The target is toluene monooxygenase from Nostocales.

Target sequence: MATIPLMAGFRGDFALILAFVENTDTMDVVAQKVAHHVIGKRLPSKKASMKVKHNERVLESHVTVAQANIQPQDYIEVFYDE

Starting binder, a nanobody numbered sequentially rather than by an antibody scheme: EVQLVESGGGVVQPGGSLRLSCAASGFTFSDYWTSWVRQAPGKGPEWVSSIRDSDGLILYADSVKGRFTISRDNSKNTLYLQMNSLRPEDTALYYCAKEDEDGFILLDYSSQGTLVTVSS

Co-folded model of the target and the binder:
């Protein structure tokens, strides 16, 4: 288990976020962590599920940071799948 | 109101050293990730180093590991970055940032930062 610093954004949000995630976190957990800082504060919640994009690929919800080979300082984008 | 004020930047030759300081007010550093982030001209922000006292975890970007040392003096509410063996690619505006409760740092450039220029 290792802490990985990521550059994160939520689609439609203006802010760039430095996020500290665990390499064992799934994309679902990563999305929830990012959304917590954004949703209900700067953007409204939606009924859709959330997805994570890394290097132009949308990752499946159960994939971990380690499995996706996400490196420190990589950029990810979280968005609602609608 | 949370305020972070950086200082200690300057112009140095390659191989030189600088020590940056970040004085904080409006919050207590303990139990928060606090970080140094830099931005070179025409580039996006780059994470440099982070520290959290609660579990003693210190992280460095690969590009600075072995050359930079982050530290914190909680009695002075001040974060430090000791930069040794400076290279031209270390030229950037350096600023400090504090995480929120979920381990996230909003990169909004609310402080001016301190400029480091490494050139011959």
């Amino acid at each position: 288990m290792a802490t990985i610093p990521l550059m994160a954004g939520f689609r439609g949000d203006f802010a760039l976020i430095l996020a500290f995630v665990e390499n064992t976190d799934t994309m679902d957990v990563v999305a929830q962590k990012v959304a917590h800082h954004v949703i209900g504060k700067r953007l409204p919640s939606k009924k859709a599920s959330m997805k994570v994009k890394h290097n132009e690929r949308v990752l499946e919800s159960h994939v971990t940071v380690a499995q996706a080979n996400i490196q420190p300082q990589d950029y990810i984008e979280v968005f609602y799948d609608e | 109101e949370v305020q972070l004020v950086e200082s200690g930047g300057g112009v140095v030759q390659p191989g030189g050293s600088l020590r940056l300081s970040c004085a904080a007010s409006g919050f207590t550093f303990s139990d928060y990730w606090t970080s140094w982030v830099r931005q070179a001209p025409g580039k996006g922000p780059e994470w440099v180093s982070s520290i959290r006292d609660s579990d003693g975890l210190i992280l460095y970007a690969d590009s600075v590991k072995g050359r930079f040392t982050i530290s914190r003096d909680n009695s002075k509410n001040t974060l430090y970055l000791q930069m040794n063996s400076l290279r031209p690619e270390d030229t950037a505006l350096y600023y400090c940032a504090k995480e929120d409760e979920d381990g996230f740092i909003l990169l909004d450039y609310s402080s001016q930062g301190t400029l480091v220029t490494v050139s011959s």

All structures and binding effects described here are computed predictions, not measurements.

Consider first L59V/D100L, which is predicted to hurt binding. In the starting design, which serves as the parent, Leu59 rests against Phe20 on a target strand, and Asp100, in the binder's CDR3 loop, hydrogen-bonds to His37 on a target helix. Valine has a shorter reach, and a leucine side chain cannot form that bond. Either could matter, but the variant cannot be placed reliably on the target, and the parent is kept.

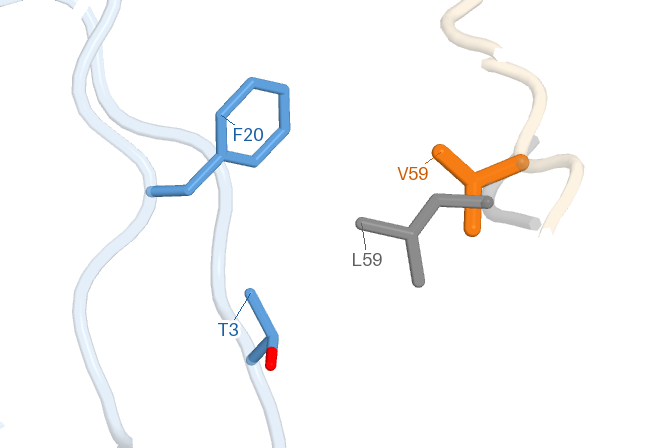
L59V beside target Thr3 and Phe20, with the old side chain in gray, the new one in orange and target residues in blue. Each close-up shows one of several predicted models, with close polar atoms joined by dashes; the description keeps to bonds found in a majority of the models.

According to the prediction, S35Y/L59V makes the binder far worse at holding the target. The parent's Ser35 only grazes target Leu18 and Phe20, so a tyrosine may need more room than is available, while valine again shortens position 59. No dependable arrangement emerges to separate these effects, and neither substitution is retained.

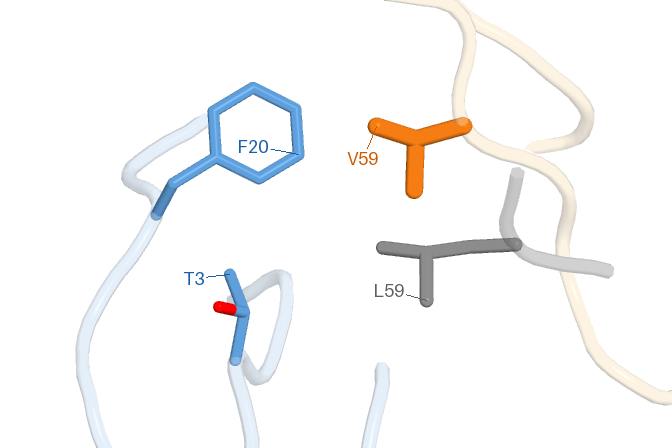
L59V, shown with target Thr3 and Phe20.

The modelled interaction between the target and the W33K variant is essentially unaffected. Lysine at this CDR1 position lies against target Phe20 as tryptophan does, presumably through its aliphatic stem. The binder's Trp47 and Phe104 gain contact with that ring while Ser50 and Leu59 lose it, an exchange that may roughly balance. The parent stands.

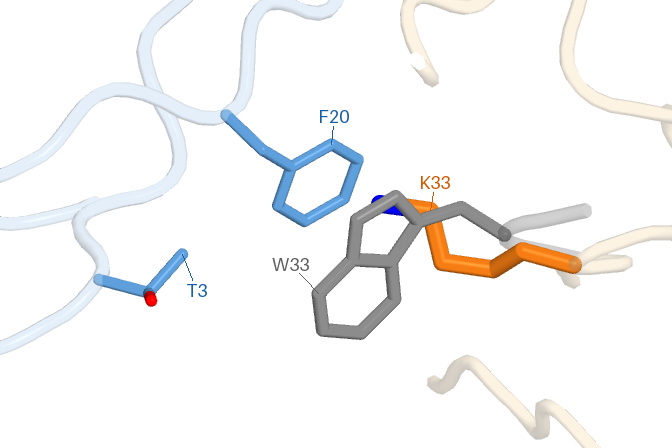
W33K near Thr3 and Phe20 of the target.

According to the structural model, L59W decreases binding. A bulky indole replaces the leucine that meets target Phe20, and the binder's placement becomes uncertain. Crowding is a plausible cause, since extra hydrophobic surface helps only where it fits. Leu59 stays.

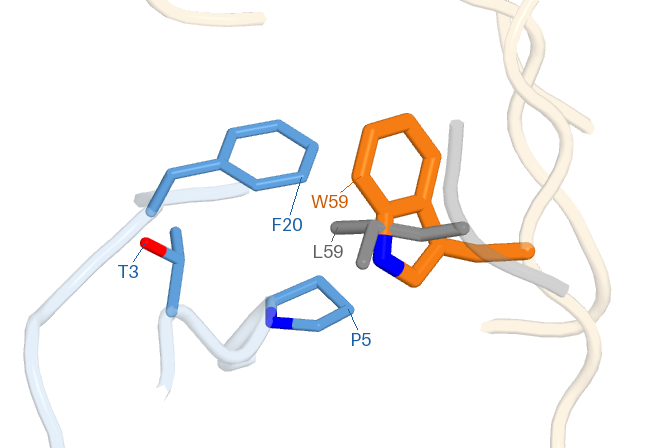
L59W with target Thr3, Pro5 and Phe20.

On computed evidence, L59D/G103S seems to hurt binding severely. Aspartate brings a charge to the binder's nonpolar contact with target Phe20, and serine restricts the CDR3 backbone where Gly103 brushes the same ring. Both are possible liabilities, though neither can be confirmed without a trustworthy model of the complex. The pair is dropped.

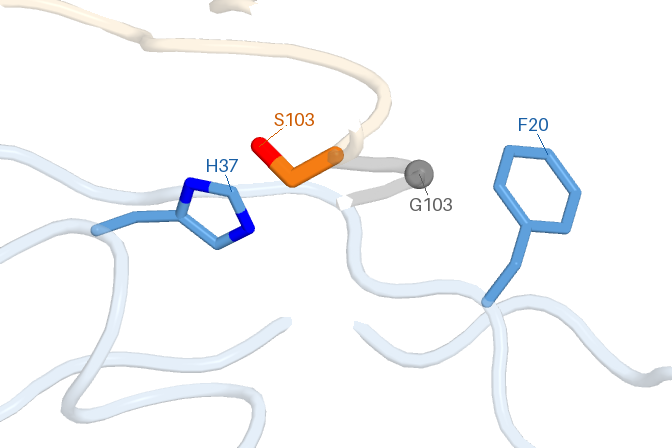
G103S with target Phe20 and His37.

If the binder undergoes W33I/S50H, its complex with the target is expected to form less readily. The parent's Trp33 and Ser50 both touch target Phe20, so this step shrinks one neighbour of the ring and enlarges another. The fit may suffer as a result, although the variant's binding geometry is unresolved. The parent is unchanged.

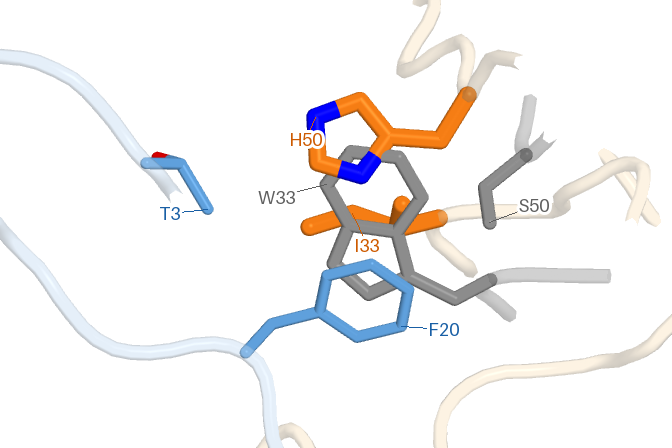
S50H and W33I beside target Thr3 and Phe20.

The next step is L106Y, which is predicted to hurt binding. Leu106 of CDR3 sits against Ala15 in a target loop, and a larger, partly polar ring may be difficult to accommodate there. The model offers no reliable contacts for the tyrosine, and leucine is retained.

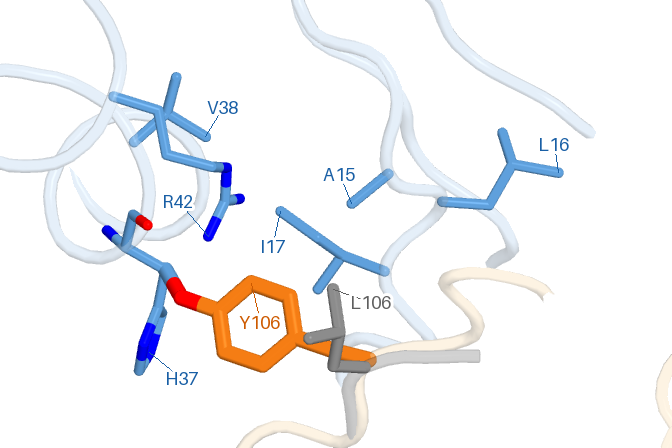
L106Y among target Ala15, Leu16, Ile17, His37, Val38 and Arg42.

By the prediction, F104M makes the binder better at holding the target. The parent's Phe104 lies between target strand residues Ile17 and Ala19 and target Lys33 and Val34. Methionine preserves these contacts and also reaches target His37, against which the binder's Asp100 now packs as well. A flexible hydrophobic chain probably follows this groove more closely than a rigid ring. The F104M variant becomes the parent.

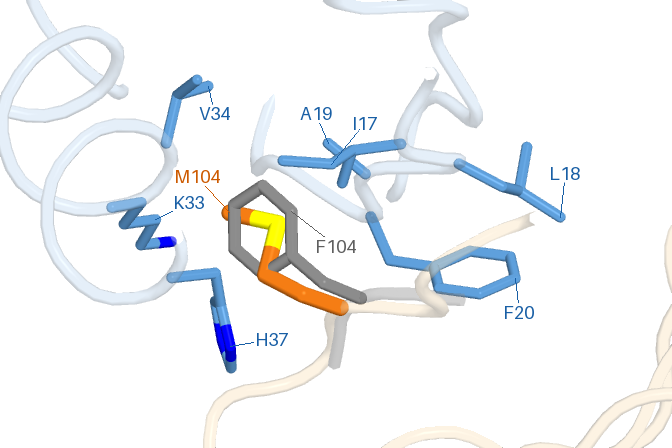
F104M with target Ile17 to Phe20, Lys33, Val34 and His37.

The predicted interaction between the target and the L59Q variant suffers. In the new parent, Leu59 only skims target Thr3 and Pro5, whereas glutamine hydrogen-bonds to the backbone of that threonine. The bond may not repay the cost of removing water from an amide at a largely nonpolar surface. The substitution is not kept.

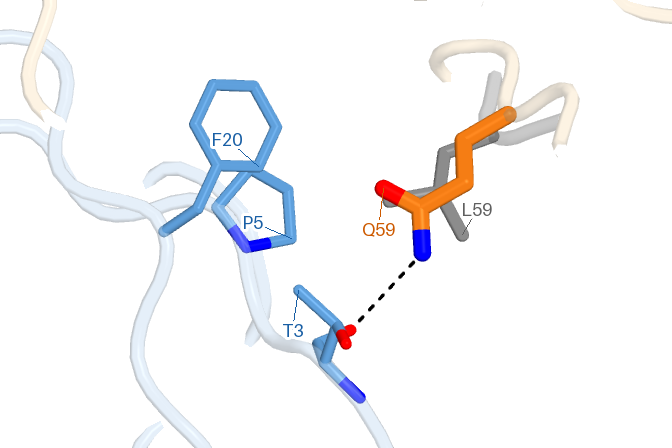
L59Q near target Thr3, Pro5 and Phe20.

In the structural model, W33Q/L59T leaves binding about where it was. The parent's Trp33 covers target Thr3 and Phe20, but glutamine scarcely reaches the latter, and the binder's Thr59 has no persistent partner. Its Trp47 gains contact with target Phe20 as Ser50 loses it, which may compensate in part. The parent continues with F104M alone.

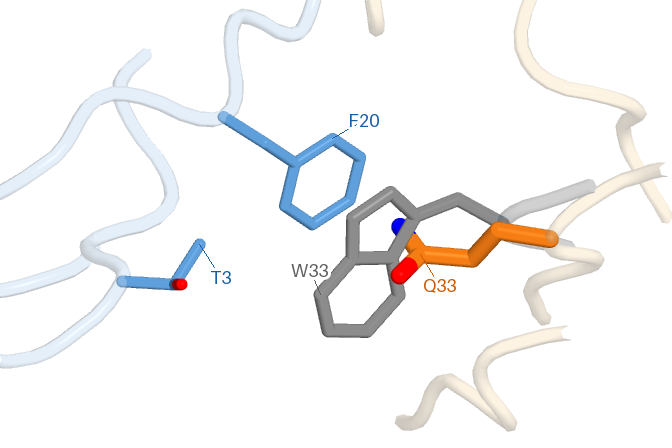
W33Q with target Thr3 and Phe20.

As modelled, D108N seems neutral for binding. Asp108, at the end of CDR3, has no lasting contact, while asparagine hydrogen-bonds to the backbone of target Phe14 and leans on target Leu16. Nearby, the binder's Leu107 gains target Ile17 and its Leu106 loses target Ala15. These adjustments bring no clear net benefit, and the parent is retained.

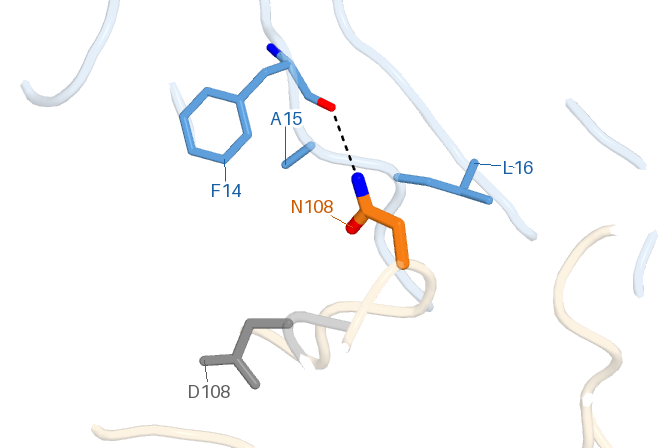
D108N near target Phe14, Ala15 and Leu16, with the old binder superimposed on the new pose.

With D31F, the complex is expected to form about as readily as before. Neither aspartate nor phenylalanine at this CDR1 position engages the target consistently, which probably explains why so large a chemical change matters so little. It is not carried forward.

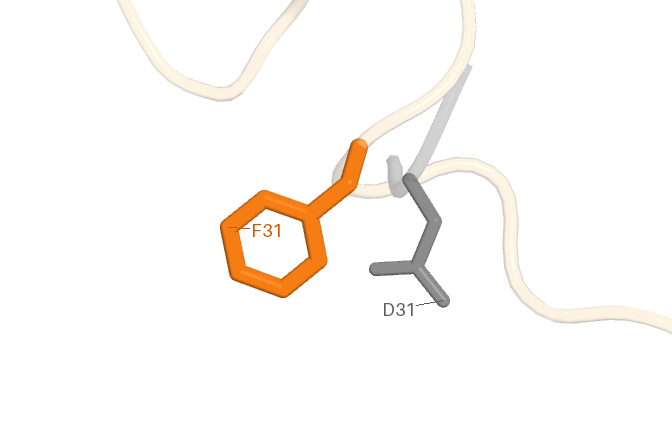
D31F, with no target residue close enough to be drawn.

Consider next S30G/D108N, which is predicted to help binding. Neither position holds a steady contact before or after, but CDR3 rearranges. The binder's Glu101 and Gly103 gain backbone hydrogen bonds to target His37, and Met104 pairs its backbone with that of target Leu18. In exchange, the binder gives up the backbone bond from Gly103 to target Phe20, along with the packing of Pro45 on target Leu16 and of Asp100 on target His37.

Because D108N alone is neutral in the same parent, S30G appears to contribute, by itself or in combination, although the contacts do not reveal how. Both substitutions join F104M in the parent.

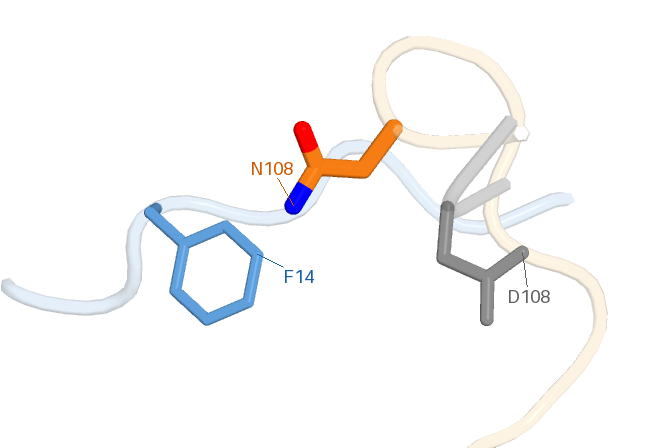
D108N with target Phe14.

According to the prediction, W33V/E101Q makes the binder much worse at holding the target. Valine keeps the contact with target Phe20 but not with Thr3. Glutamine loses the salt bridge from the parent's Glu101 to target Lys41, as well as backbone hydrogen bonds to target His37 and Lys41. The binder shifts, and Met104 parts from target Leu18. Reduced packing and lost charge pairing could each be responsible, and both substitutions are discarded.

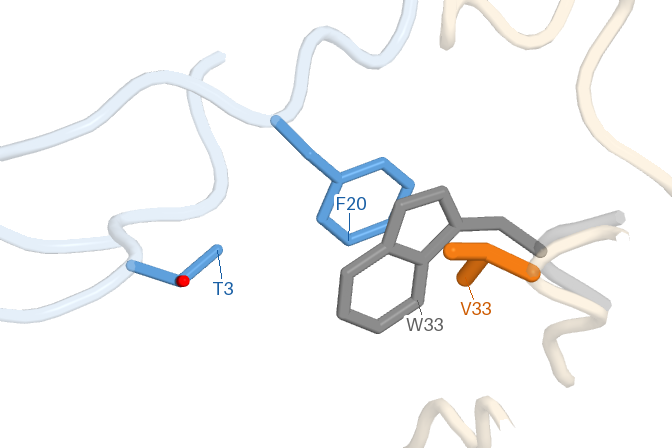
W33V beside target Thr3 and Phe20.

The computed interaction with the target suffers in the L106P variant. In this parent, Leu106 nestles against target Met7, Leu16 and Leu18 and pairs with the backbone of Leu16. Proline instead touches target His37, and the backbone bonds made by the binder's Glu101 and Gly103 to that histidine, and by Met104 to target Leu18, disappear. Lacking an amide hydrogen and constrained by its ring, proline probably disrupts the strand-like pairing. Leu106 stays.

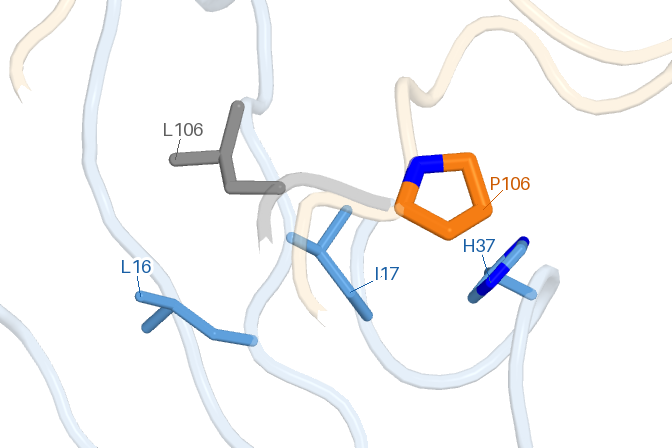
L106P with target Leu16, Ile17 and His37, the old binder overlaid on the new pose.

According to the structural model, T34S increases binding. Neither threonine nor serine here makes a sustained contact with the target, so the contacts do not explain the gain. Removing a methyl group next to the binder's Trp33 might ease local packing within the nanobody, but this is conjecture. T34S is added to the parent.

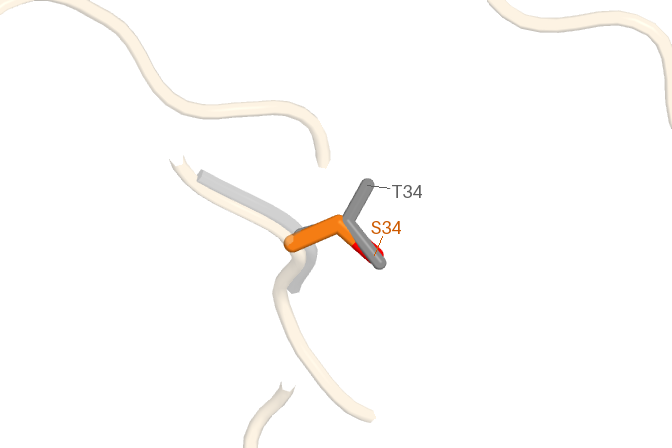
T34S, with no target residue near enough to show.

In the computed complex, W33Q seems to hurt binding greatly. Glutamine still meets target Phe20 but loses the tryptophan's contact with target Thr3, while the binder's Leu107 gains target Leu16. The same substitution is tolerated alongside L59T in an earlier parent, as is lysine in the starting design. The need for a broad aromatic surface thus appears to depend on context, perhaps on the rearranged CDR3. Trp33 is kept.

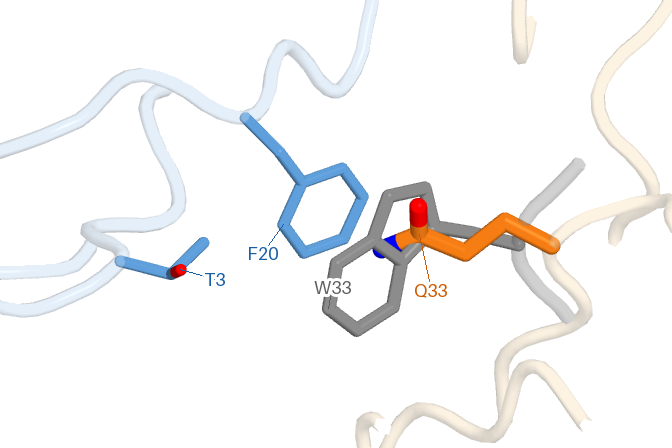
W33Q near Thr3 and Phe20 of the target.

If the binder undergoes E101W, its complex is predicted to form less readily. The parent's Glu101 makes a backbone hydrogen bond to target His37, whereas tryptophan lies against target His36 and the binder moves. New contacts appear, including a backbone bond from Gly103 to target Phe20, but Asp102, Gly103 and Met104 lose their backbone bonds to target Arg42, His37 and Leu18, respectively. The added packing apparently cannot replace that network, and the parent stands.

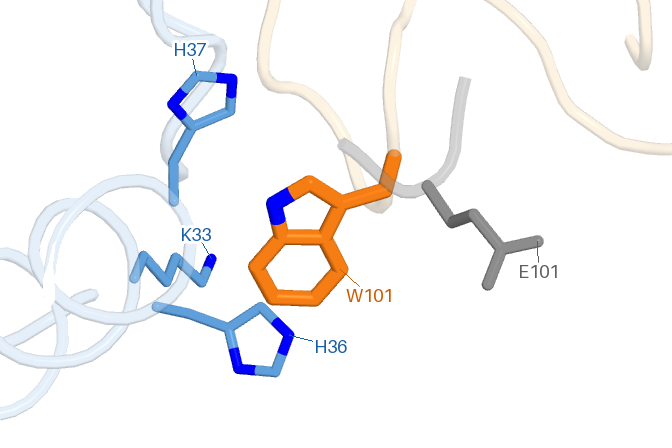
E101W with target Lys33, His36 and His37, the old binder superimposed on the new pose.

Now consider M104S, which is predicted to hurt binding severely. The parent's Met104 packs against target Leu18 and Phe20 and pairs with the Leu18 backbone, while serine makes only glancing contact with target Ile17, Leu18, Lys33 and His37. The binder shifts, Ile105 leaves target Ala15 to take over methionine's role, and Glu101 and Asp102 lose their backbone bonds to target His37 and Arg42. A substantial hydrophobic side chain probably holds the loop in register, and methionine is retained.

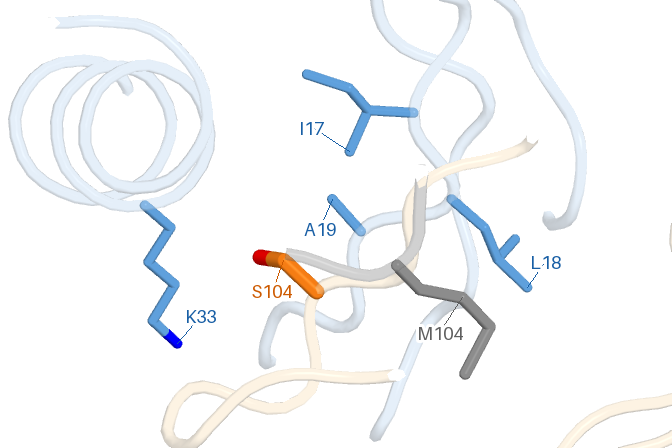
M104S with target Ile17, Leu18, Ala19 and Lys33, the old binder overlaid on the new pose.

The best design overall carries S30G/T34S/F104M/D108N. It is predicted to bind far better than the starting nanobody, and its interface is modelled with confidence.

Final sequence: EVQLVESGGGVVQPGGSLRLSCAASGFTFGDYWSSWVRQAPGKGPEWVSSIRDSDGLILYADSVKGRFTISRDNSKNTLYLQMNSLRPEDTALYYCAKEDEDGMILLNYSSQGTLVTVSS

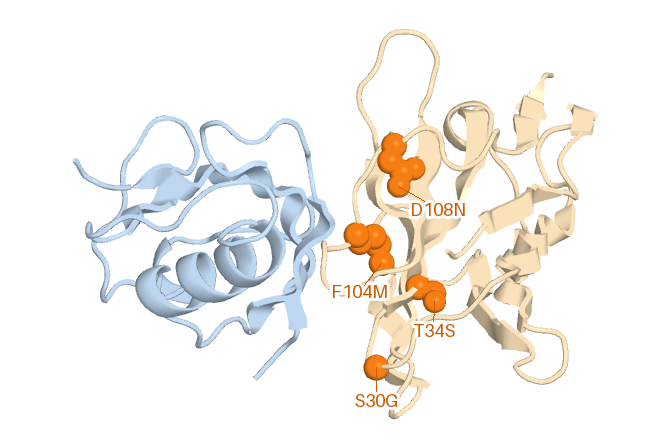
The whole final complex, with the target in pale blue, the binder in pale orange and side chains that differ from the start as orange spheres.

The predictions favour a binder that combines backbone pairing with hydrophobic cover along target Leu16 to Phe20. The binder's Met104 pairs with target Leu18 and packs against Leu18 and Phe20. Its Leu106 pairs with target Leu16 and contacts target Met7 and Leu16 to Leu18, while Ile105 rests on target Ala15. Methionine is preferred at binder position 104 and leucine at 106. Beside them, Glu101 and Gly103 make backbone hydrogen bonds to target His37, and Asp102 to target Arg42, an arrangement best served among these variants by glutamate at 101.

The adjoining surface favours mostly nonpolar partners of matching size. The binder's Trp33 and Leu59 cover target Thr3 and Phe20, with the small Ser50 also against that ring, and its Trp47 lies on target Pro5, Leu18 and Gln73, with a backbone hydrogen bond to the last. Gly30 with Asn108, and separately Ser34, are favoured in the binder despite having no steady contacts of their own.

The predictions argue against serine at binder position 104, proline or tyrosine at 106, tryptophan at 101, tryptophan or glutamine at 59 and, in the final setting, glutamine at 33. Larger residues at 35 and 50 and aspartate at 59 are also suspect, although each appears only alongside another substitution. Against this target, an added contact is not by itself enough to improve predicted binding, and it appears to be a poor trade when it displaces the CDR3 backbone.